# Binding the strands and loops of a bacterial protein

The surface covered by the binder consisted of a short stretch of target strand, a neighbouring loop and part of a long, proline-rich N-terminal segment. The target was a bacterial protein listed under the name Pyrrolo-quinoline quinone, and the binder was a 69-residue miniprotein with four strands and a helix.

Target sequence: MPRPKRTATSLPQRAEREPTATMNTTPPKPMQISDLIFIGIKGSVIALSRATGEQVWVTHLKGWDFVNLEVHDNKLYAMCHGEIFCLDPLTGDGLWHNPLRGFGTGLATLALAGAAPSGNAPALAEERHRAARAAASAA

Starting binder: QPSYLLLLERYRKGDYIYWLYLLYDKNGNLKYRVMYPVYENDDIIDYAREDYDSLEEAEKAFEEKIREA

Computed backbone of the complex, before any changes:
């Protein structure tokens, strides 16, 4: 039996328009960094509201690689694709960027003076997964 | 004044998504932002950020993006 054609069979996508602000409210309280969750995933950093889980902002860094991040002293530091990015945690805007030319694109760890050490378990798991794929391809 | 960002409106139709924000930057400047993914070969490679000084300008740009989706 030939393979079926690749067509979407789910319900048709509908346009969704979701206004959220109203003119009748007092000014919103400024959001603090402690109100957010930061996720490094597939070359991007996403900030979600802790209270609602809604996405507040997203910033693409580079590629589709694992993102190792630390938040300290009102800065977000992200390692991605062998480069380091510093973002404003409240807006996701870039504050500075260093491509670290000449050091390759492998996984890296961060250490910040005065910060608690972050866990490296996700980075180590990704490194093992990448190594397993490379070994399989070489065989 | 601390930065902050407030979502005013979101439009989504399939893979097309546009955000409209009110934000105060680190210097306390009020901006209105239209944000959307930038694609290359069906992959997201960036999120464009177009900032305007007025809501009217940002809404006009937002509506234009939606019309093109």
């Amino acid at each position: 039996m030939p393979r079926p054609k690749r067509t979407a069979t789910s319900l048709p996508q509908r346009a969704e328009r979701e206004p959220t602000a109203t003119m009748n409210t007092t000014p919103p309280k400024p959001m603090q960094i402690s109100d957010l969750i930061f996720i490094g995933i597939k070359g991007s950093v996403i900030a979600l509201s802790r209270a609602t889980g809604e996405q507040v902002w997203v910033t693409h860094l580079k590629g589709w690689d694992f993102v190792n991040l630390e938040v300290h002293d009102n800065k977000l530091y992200a390692m991605c694709h062998g480069e380091i990015f510093c973002l404003d945690p409240l807006t996701g805007d870039g504050l500075w960027h260093n491509p670290l030319r000449g050091f390759g694109t492998g996984l890296a760890t961060l250490a910040l003076a005065g910060a608690a050490p972050s866990g490296n378990a996700p980075a180590l798991a990704e490194e093992r997964h990448r190594a397993a794929r490379a070994a399989a391809s070489a065989a | 004044q601390p930065s902050y960002l407030l979502l005013l409106e979101r439009y989504r139709k399939g893979d097309y998504i546009y955000w409209l924000y009110l934000l105060y930057d680190k210097n306390g400047n009020l901006k209105y932002r239209v944000m959307y993914p930038v694609y290359e070969n069906d992959d997201i490679i960036d999120y464009a950020r177009e900032d305007y000084d007025s809501l009217e300008e940002a809404e006009k740009a937002f509506e234009e993006k939606i019309r093109e989706a």

At the outset, the binder's first strand ran along the target's N-terminal segment, while its other strands reached target V56 to H60, W64 and D93. All structures and binding outcomes described here came from computer prediction, and none was measured in an experiment.

Each step applied several replacements to the working design, the best one so far, and was compared with it. Replacements always refer to the binder, and target residues are marked as such.

## The first strand and the face of the sheet

Step 1, S3->P + L6->E + M35->L, gave stronger predicted binding. In the opening loop, S3 had hydrogen-bonded to target D88 and rested against target L90, whereas proline only grazed L90. On the first strand, E6 gave up most of leucine's contact with target P28. On the third, L35 settled against target W57, where methionine had merely brushed target V58.

The binder also shifted. L5 gained packing and a backbone hydrogen bond with target M31, and I17 met target Q55, while some contacts with target P19, T20 and W64 were lost. Leucine against an aromatic ring was a plausible benefit, though no replacement was tested alone. All three entered the working design.

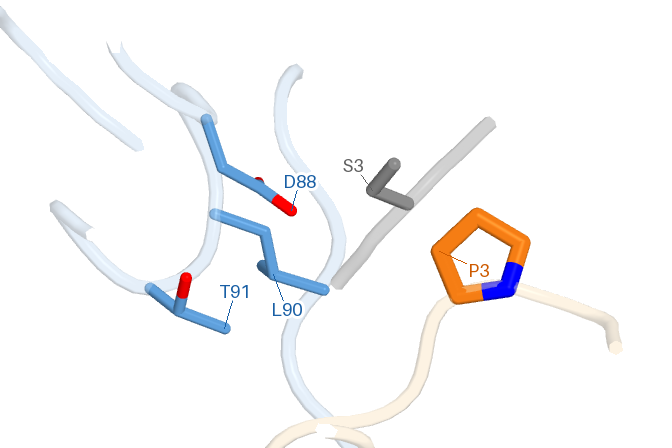
S3->P near target D88, L90 and T91, with the old side chain in gray, the new one in orange and target residues in blue. In every panel, a dashed line is a polar contact in that particular model; the text counts only contacts that most of the models share.

In step 2, W19->Y + I45->E, predicted affinity fell sharply. W19, on the second strand, had lain against target Q55 and V56 and hydrogen-bonded to their backbone. I45, on the fourth, had only skimmed target H60 and W64. The variant could not be placed reliably, perhaps because tyrosine reproduced neither the indole's breadth nor the position of its hydrogen-bond donor.

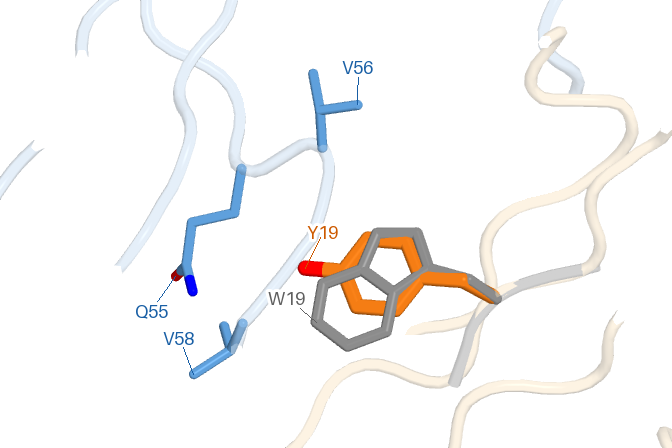
W19->Y overlaid on the earlier pose, beside target Q55, V56 and V58.

Step 3 combined L5->D + L8->V + E63->G and produced a much poorer predicted binder. Its position on the target became uncertain. L5 had nestled among target M31, L90 and T91, a largely nonpolar setting ill suited to aspartate. L8 had only a slight contact with target T20, but glycine at 63 removed a salt bridge to target R17 and may have loosened the helix.

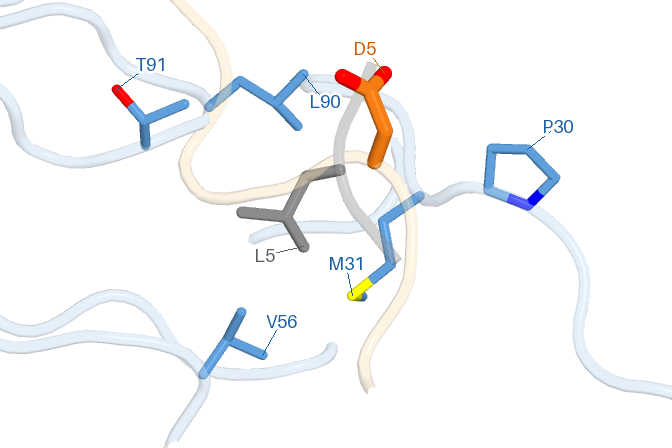
L5->D overlaid on the earlier pose, among target P30, M31, V56, L90 and T91.

Step 4, W19->Y + E56->K, also ranked far lower. No dependable binding arrangement emerged. Since E56, in the helix, had no stable contact with the target, the replacement shared with step 2 became the main suspect. Tryptophan seemed to suit target Q55 and V56 better than tyrosine did.

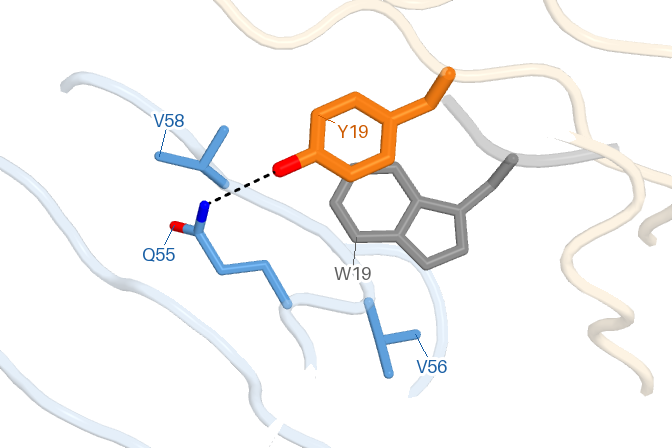
W19->Y with target Q55, V56 and V58.

## The charged contacts and the helix

With R33->I + E63->V in step 5, predicted binding was much weaker. Two salt bridges were removed together, one from R33 on the third strand to target D93 and one from E63 in the helix to target R17. Neither hydrocarbon side chain could pair with a charge, which may explain why the binder found no clear placement.

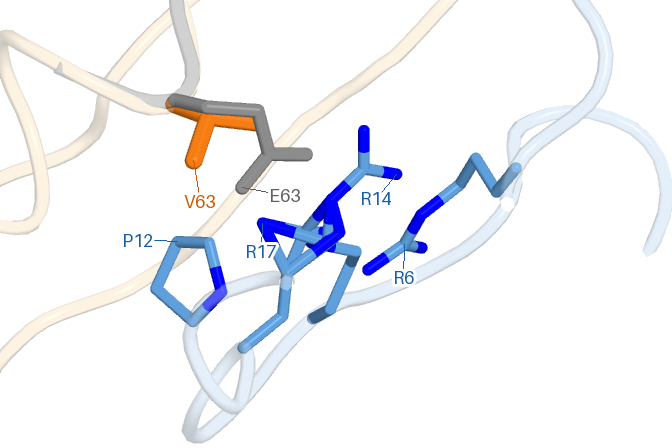
E63->V overlaid on the earlier pose, near target R6, P12, R14 and R17.

Step 6, G14->F + E59->D, was computed to be strongly unfavorable. Neither the loop position 14 nor the helix position 59 touched the target consistently, before or after, so the contacts offered no explanation. The binder did move, and an effect on its own shape was possible: glycine permits unusual turns, and aspartate suits helices less well than glutamate.

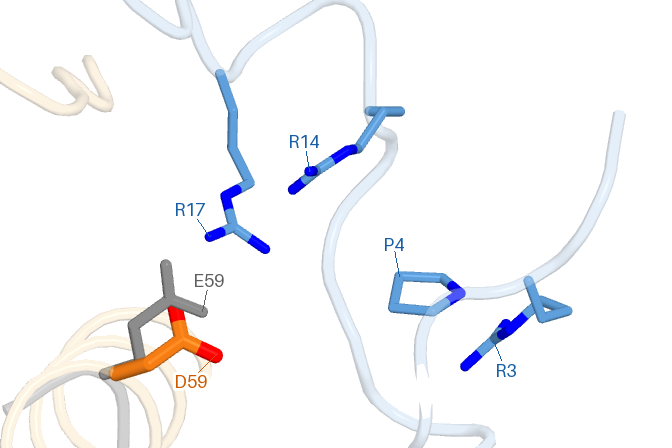
E59->D with target R3, P4, R14 and R17.

Predicted affinity dropped steeply in step 7, E9->Y + R33->K. On the first strand, E9 had packed against target R17 and formed a salt bridge with it, while tyrosine found no lasting partner. K33 kept the bridge to target D93 and added contact with target T91. As the binder shifted, L5 traded target T91 for V56, Q1 bonded to target Q32, and R49 packed against target D93. These gains did not compensate, and the cost could not be assigned to either replacement.

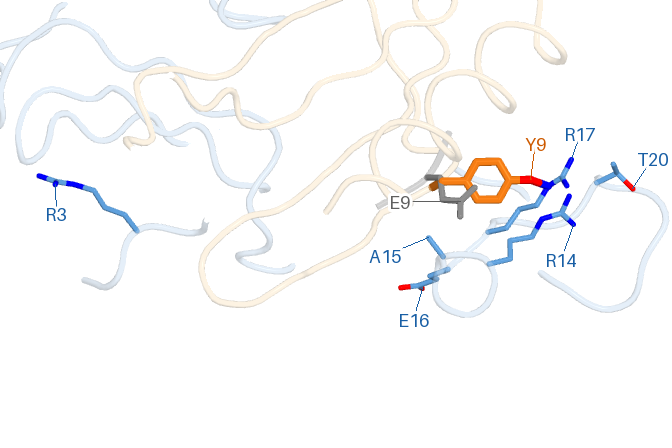
E9->Y with target R3, R14, A15, E16, R17 and T20.

## Around target T91, D93 and T20

Step 8 introduced L23->N + Y32->I, and the variant ranked far below the working design. It had no trustworthy pose. L23, on the second strand, had leaned on target T91, and the more polar asparagine probably served that contact poorly. Y32 had no regular target partner, although it may have supported the binder's fold.

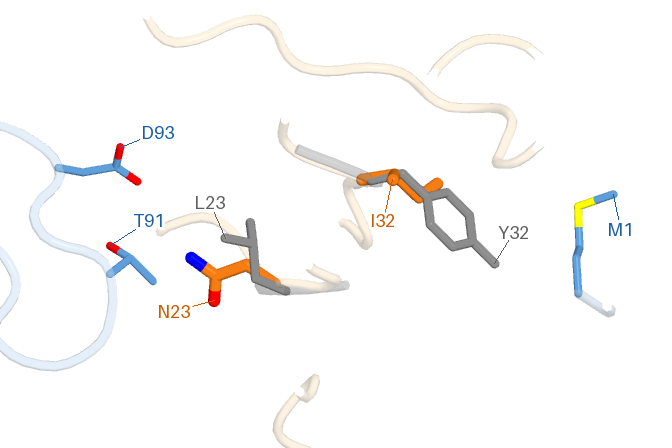
L23->N + Y32->I overlaid on the earlier pose, near target M1, T91 and D93.

Step 9, L8->N + L23->W, made predicted binding far weaker. Again the complex was left unresolved. L8 had scarcely reached target T20, while tryptophan put a much larger group where L23 had met target T91. Together with step 8, this suggested that position 23 suited a medium-sized nonpolar residue, although both steps carried a second replacement.

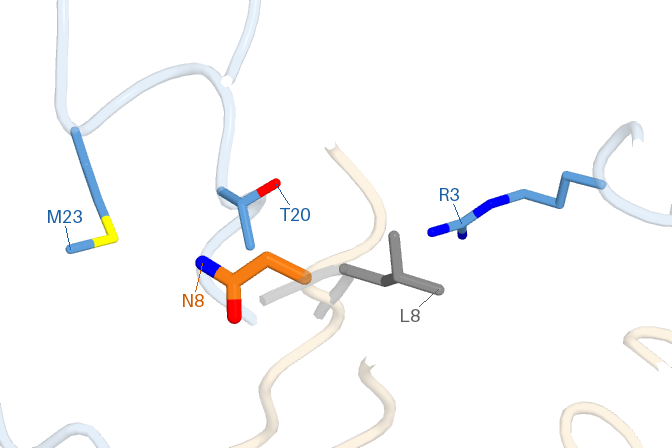
L8->N overlaid on the earlier pose, near target R3, T20 and M23.

The pair R49->I + R67->M in step 10 yielded a far poorer predicted binder. From the fourth strand, R49 had hydrogen-bonded to the backbone of target V58 and T91 and to target T59, packed against target G92, and formed a salt bridge with target D93. Isoleucine had neither the reach nor the donors for this network, and no reliable pose remained. R67, in the helix, had no persistent target contact, making position 49 the likelier cause.

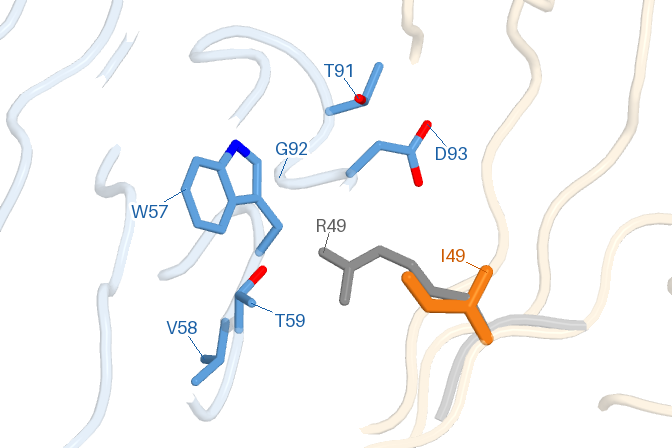
R49->I overlaid on the earlier pose, beside target W57 to T59 and T91 to D93.

For step 11, L7->S + L35->Q, the computed effect was very unfavorable. L7 had only brushed target T20 from the first strand, but L35 had rested on target W57. Both leucines became polar, and the binder's placement became doubtful. Less nonpolar cover for the tryptophan was one reasonable explanation, and a less stable binder sheet was another.

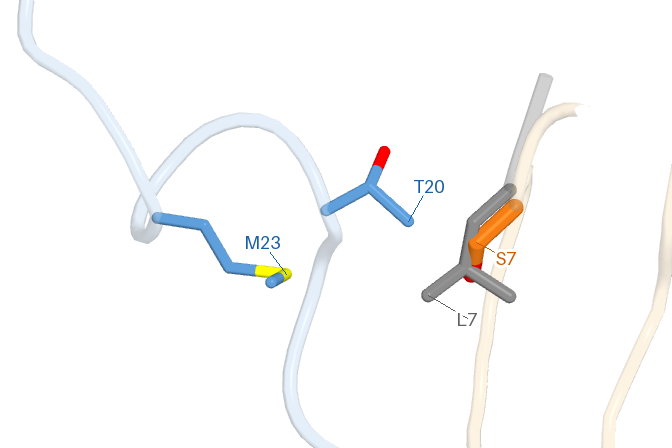
L7->S overlaid on the earlier pose, near target T20 and M23.

In step 12, R12->Y + R33->M, predicted affinity fell a long way. The variant had no well-defined position. R12, on the first strand, had made a backbone hydrogen bond with target E16, which tyrosine could in principle also make. Methionine, however, could not replace the salt bridge from R33 to target D93. As in step 5, an uncharged residue at 33 accompanied a large loss.

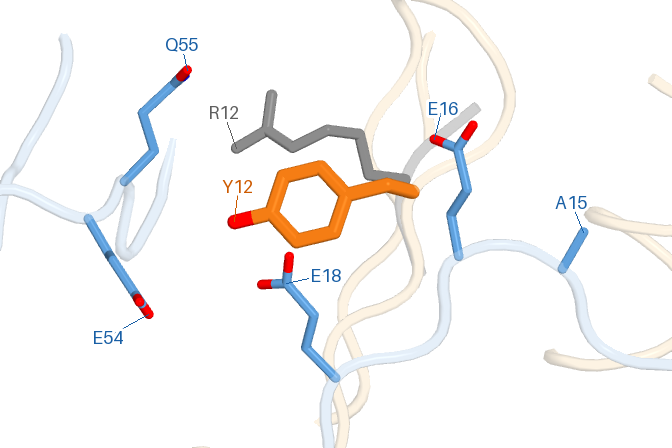
R12->Y overlaid on the earlier pose, near target A15, E16, E18, E54 and Q55.

Step 13, L7->V + D25->T, ranked much lower. It too lacked a credible pose, although L7 had barely reached target T20 and D25, on the second strand, had barely reached target D93. Such marginal contacts did not account for so large a change.

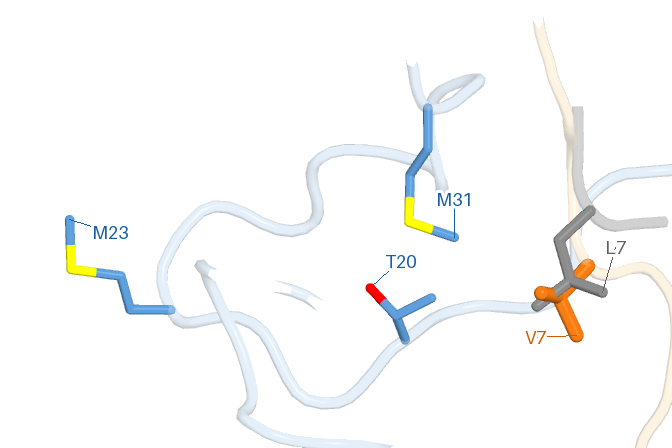
L7->V with target T20, M23 and M31.

## The helix and the outer strands

Step 14 brought in E9->A + R67->K, and predicted affinity rose. Alanine gave up the salt bridge to target R17 and only grazed that residue, position 67 remained without a steady partner, and the binder shifted. No new contact explained the gain. The bridge was evidently dispensable here, so the loss in step 7 more likely involved the bulky tyrosine or the lysine at 33. Both replacements joined the working design.

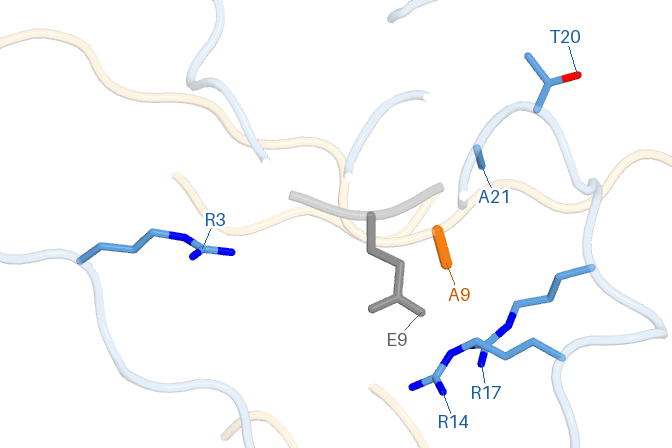
E9->A with target R3, R14, R17, T20 and A21.

Step 15, R49->I + F62->N, left predicted binding much weaker. Isoleucine again removed the arginine's network with target V58, T59 and T91 to D93, and no convincing complex formed. F62 had no consistent target contact at this stage, though a polar residue there may have disturbed the packing of the helix. The echo of step 10 strengthened the case for R49.

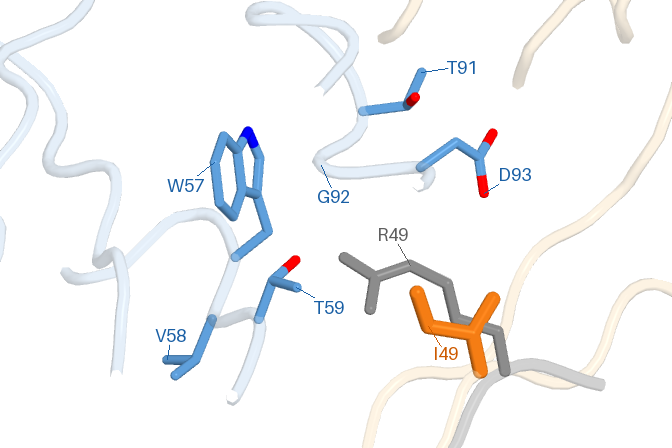
R49->I overlaid on the earlier pose, with target W57 to T59 and T91 to D93.

Step 16, E6->L + E59->R, made a better predicted binder. E6 had by then come to rest against target P28, and the restored leucine covered both target P28 and P30, a natural match for their nonpolar rings. Position 59 exchanged a glancing contact with target R14 for one with target M23. In the adjusted pose, P3 packed against target L90, and L5 and Y21 against target V56, while L5 left target T91. Better nonpolar packing was a plausible cause, though the new charge at 59 may have contributed. Both replacements were kept.

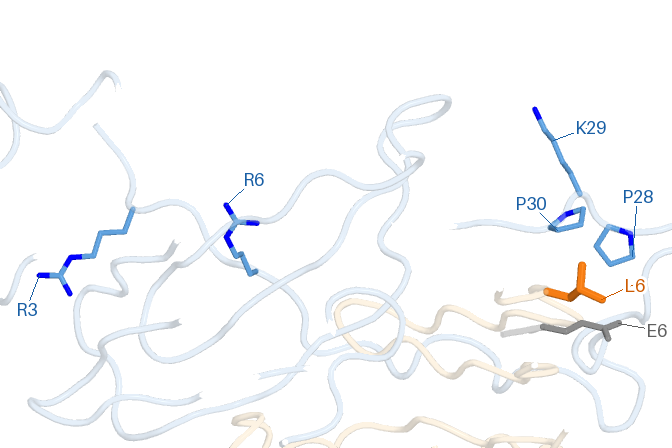
E6->L with target R3, R6, P28, K29 and P30.

L6->Y + L35->N, in step 17, was computed to be highly unfavorable. Tyrosine still covered target P28 and P30, but asparagine lost the contact with target W57 and only skimmed target V56. The binder moved: Y4 met target Q32, while L5 and Y21 stopped packing on target V56 and F62 left target A21. As in step 11, a polar residue at 35 seemed the likelier problem, although tyrosine could not be cleared.

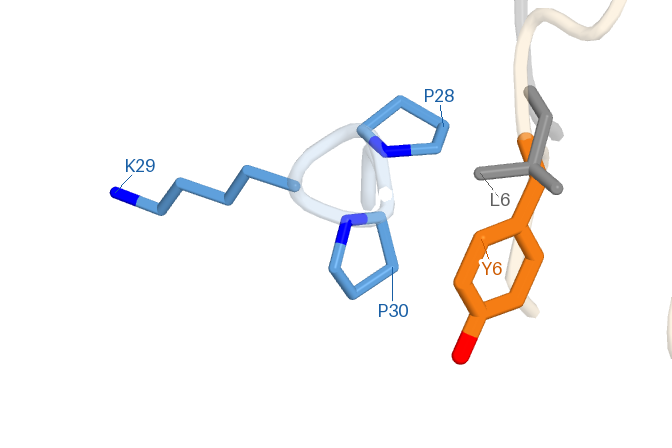
L6->Y with target P28, K29 and P30.

After L6->M + R49->N in step 18, predicted affinity fell markedly. The binder could not be positioned with confidence. Methionine preserved the nonpolar character that had faced target P28 and P30. Asparagine, though able to hydrogen-bond, was short and uncharged, and probably could not span target V58, T59, T91 and D93 as arginine had.

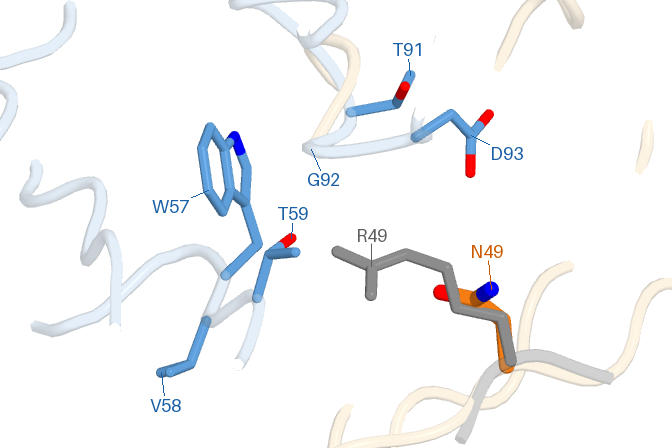
R49->N overlaid on the earlier pose, beside target W57 to T59 and T91 to D93.

Step 19, Y47->K + F62->M, ranked well below the working design, by a large margin. Y47, on the fourth strand, had packed against target V58, and F62 against target A21. Both rings gave way to flexible chains, one of them charged, and the pose became unreliable. The loss of flat packing surfaces may have been responsible, at either position or both.

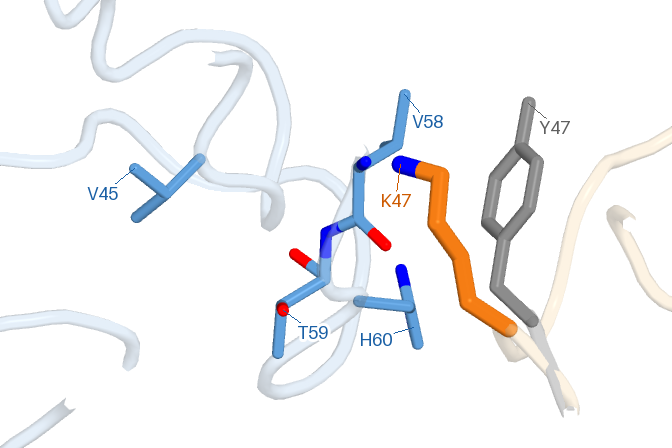
Y47->K overlaid on the earlier pose, near target V45, V58, T59 and H60.

## The complete interface

The best design overall was the one from step 16. It ranked far higher than the start, and its interface was predicted with confidence. It carried S3->P + E9->A + M35->L + E59->R + R67->K, with position 6 back at its original leucine.

Final binder: QPPYLLLLARYRKGDYIYWLYLLYDKNGNLKYRVLYPVYENDDIIDYAREDYDSLEEARKAFEEKIKEA

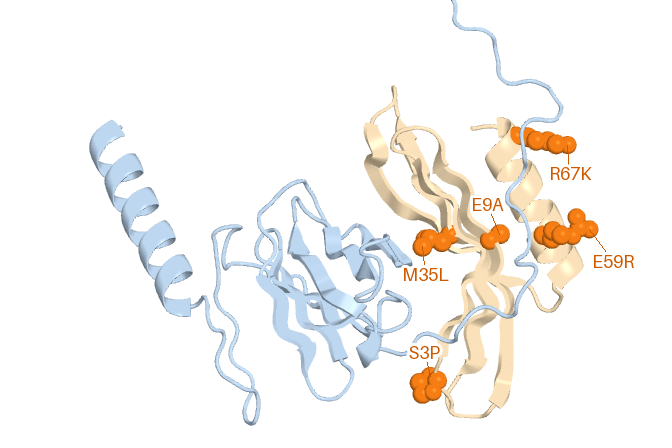
The whole final complex, with the target in pale blue, the binder in pale orange and side chains that differ from the start as orange spheres.

The predictions favored a polar anchor surrounded by nonpolar packing. The anchor was binder R49, whose long, charged side chain linked target V58, T59 and T91 to D93, with binder R33 supplying a second salt bridge to D93. Along the target strand, they favored tryptophan at binder position 19 against Q55 and V56, leucine at 35 against W57, and the retained tyrosines at 21 and 47 against V56 and V58.

Leucines suited the remaining patches: binder L5 against target V56 and L90, with a backbone bond to M31, binder L6 against target P28 and P30, and binder L23 against target T91. In the helix, binder F62 and I66 covered target A21 and T20. The salt bridge from binder position 9 to target R17 could be spared.

The predictions argued against shortening or neutralizing the two arginines, shrinking W19, and putting polar residues at binder positions 5, 23 or 35. They also advised caution at positions with little target contact, such as 7, 14 and 25. Because replacements always came in combination, each of these preferences remained an inference, best supported where the same position was changed repeatedly with the same result.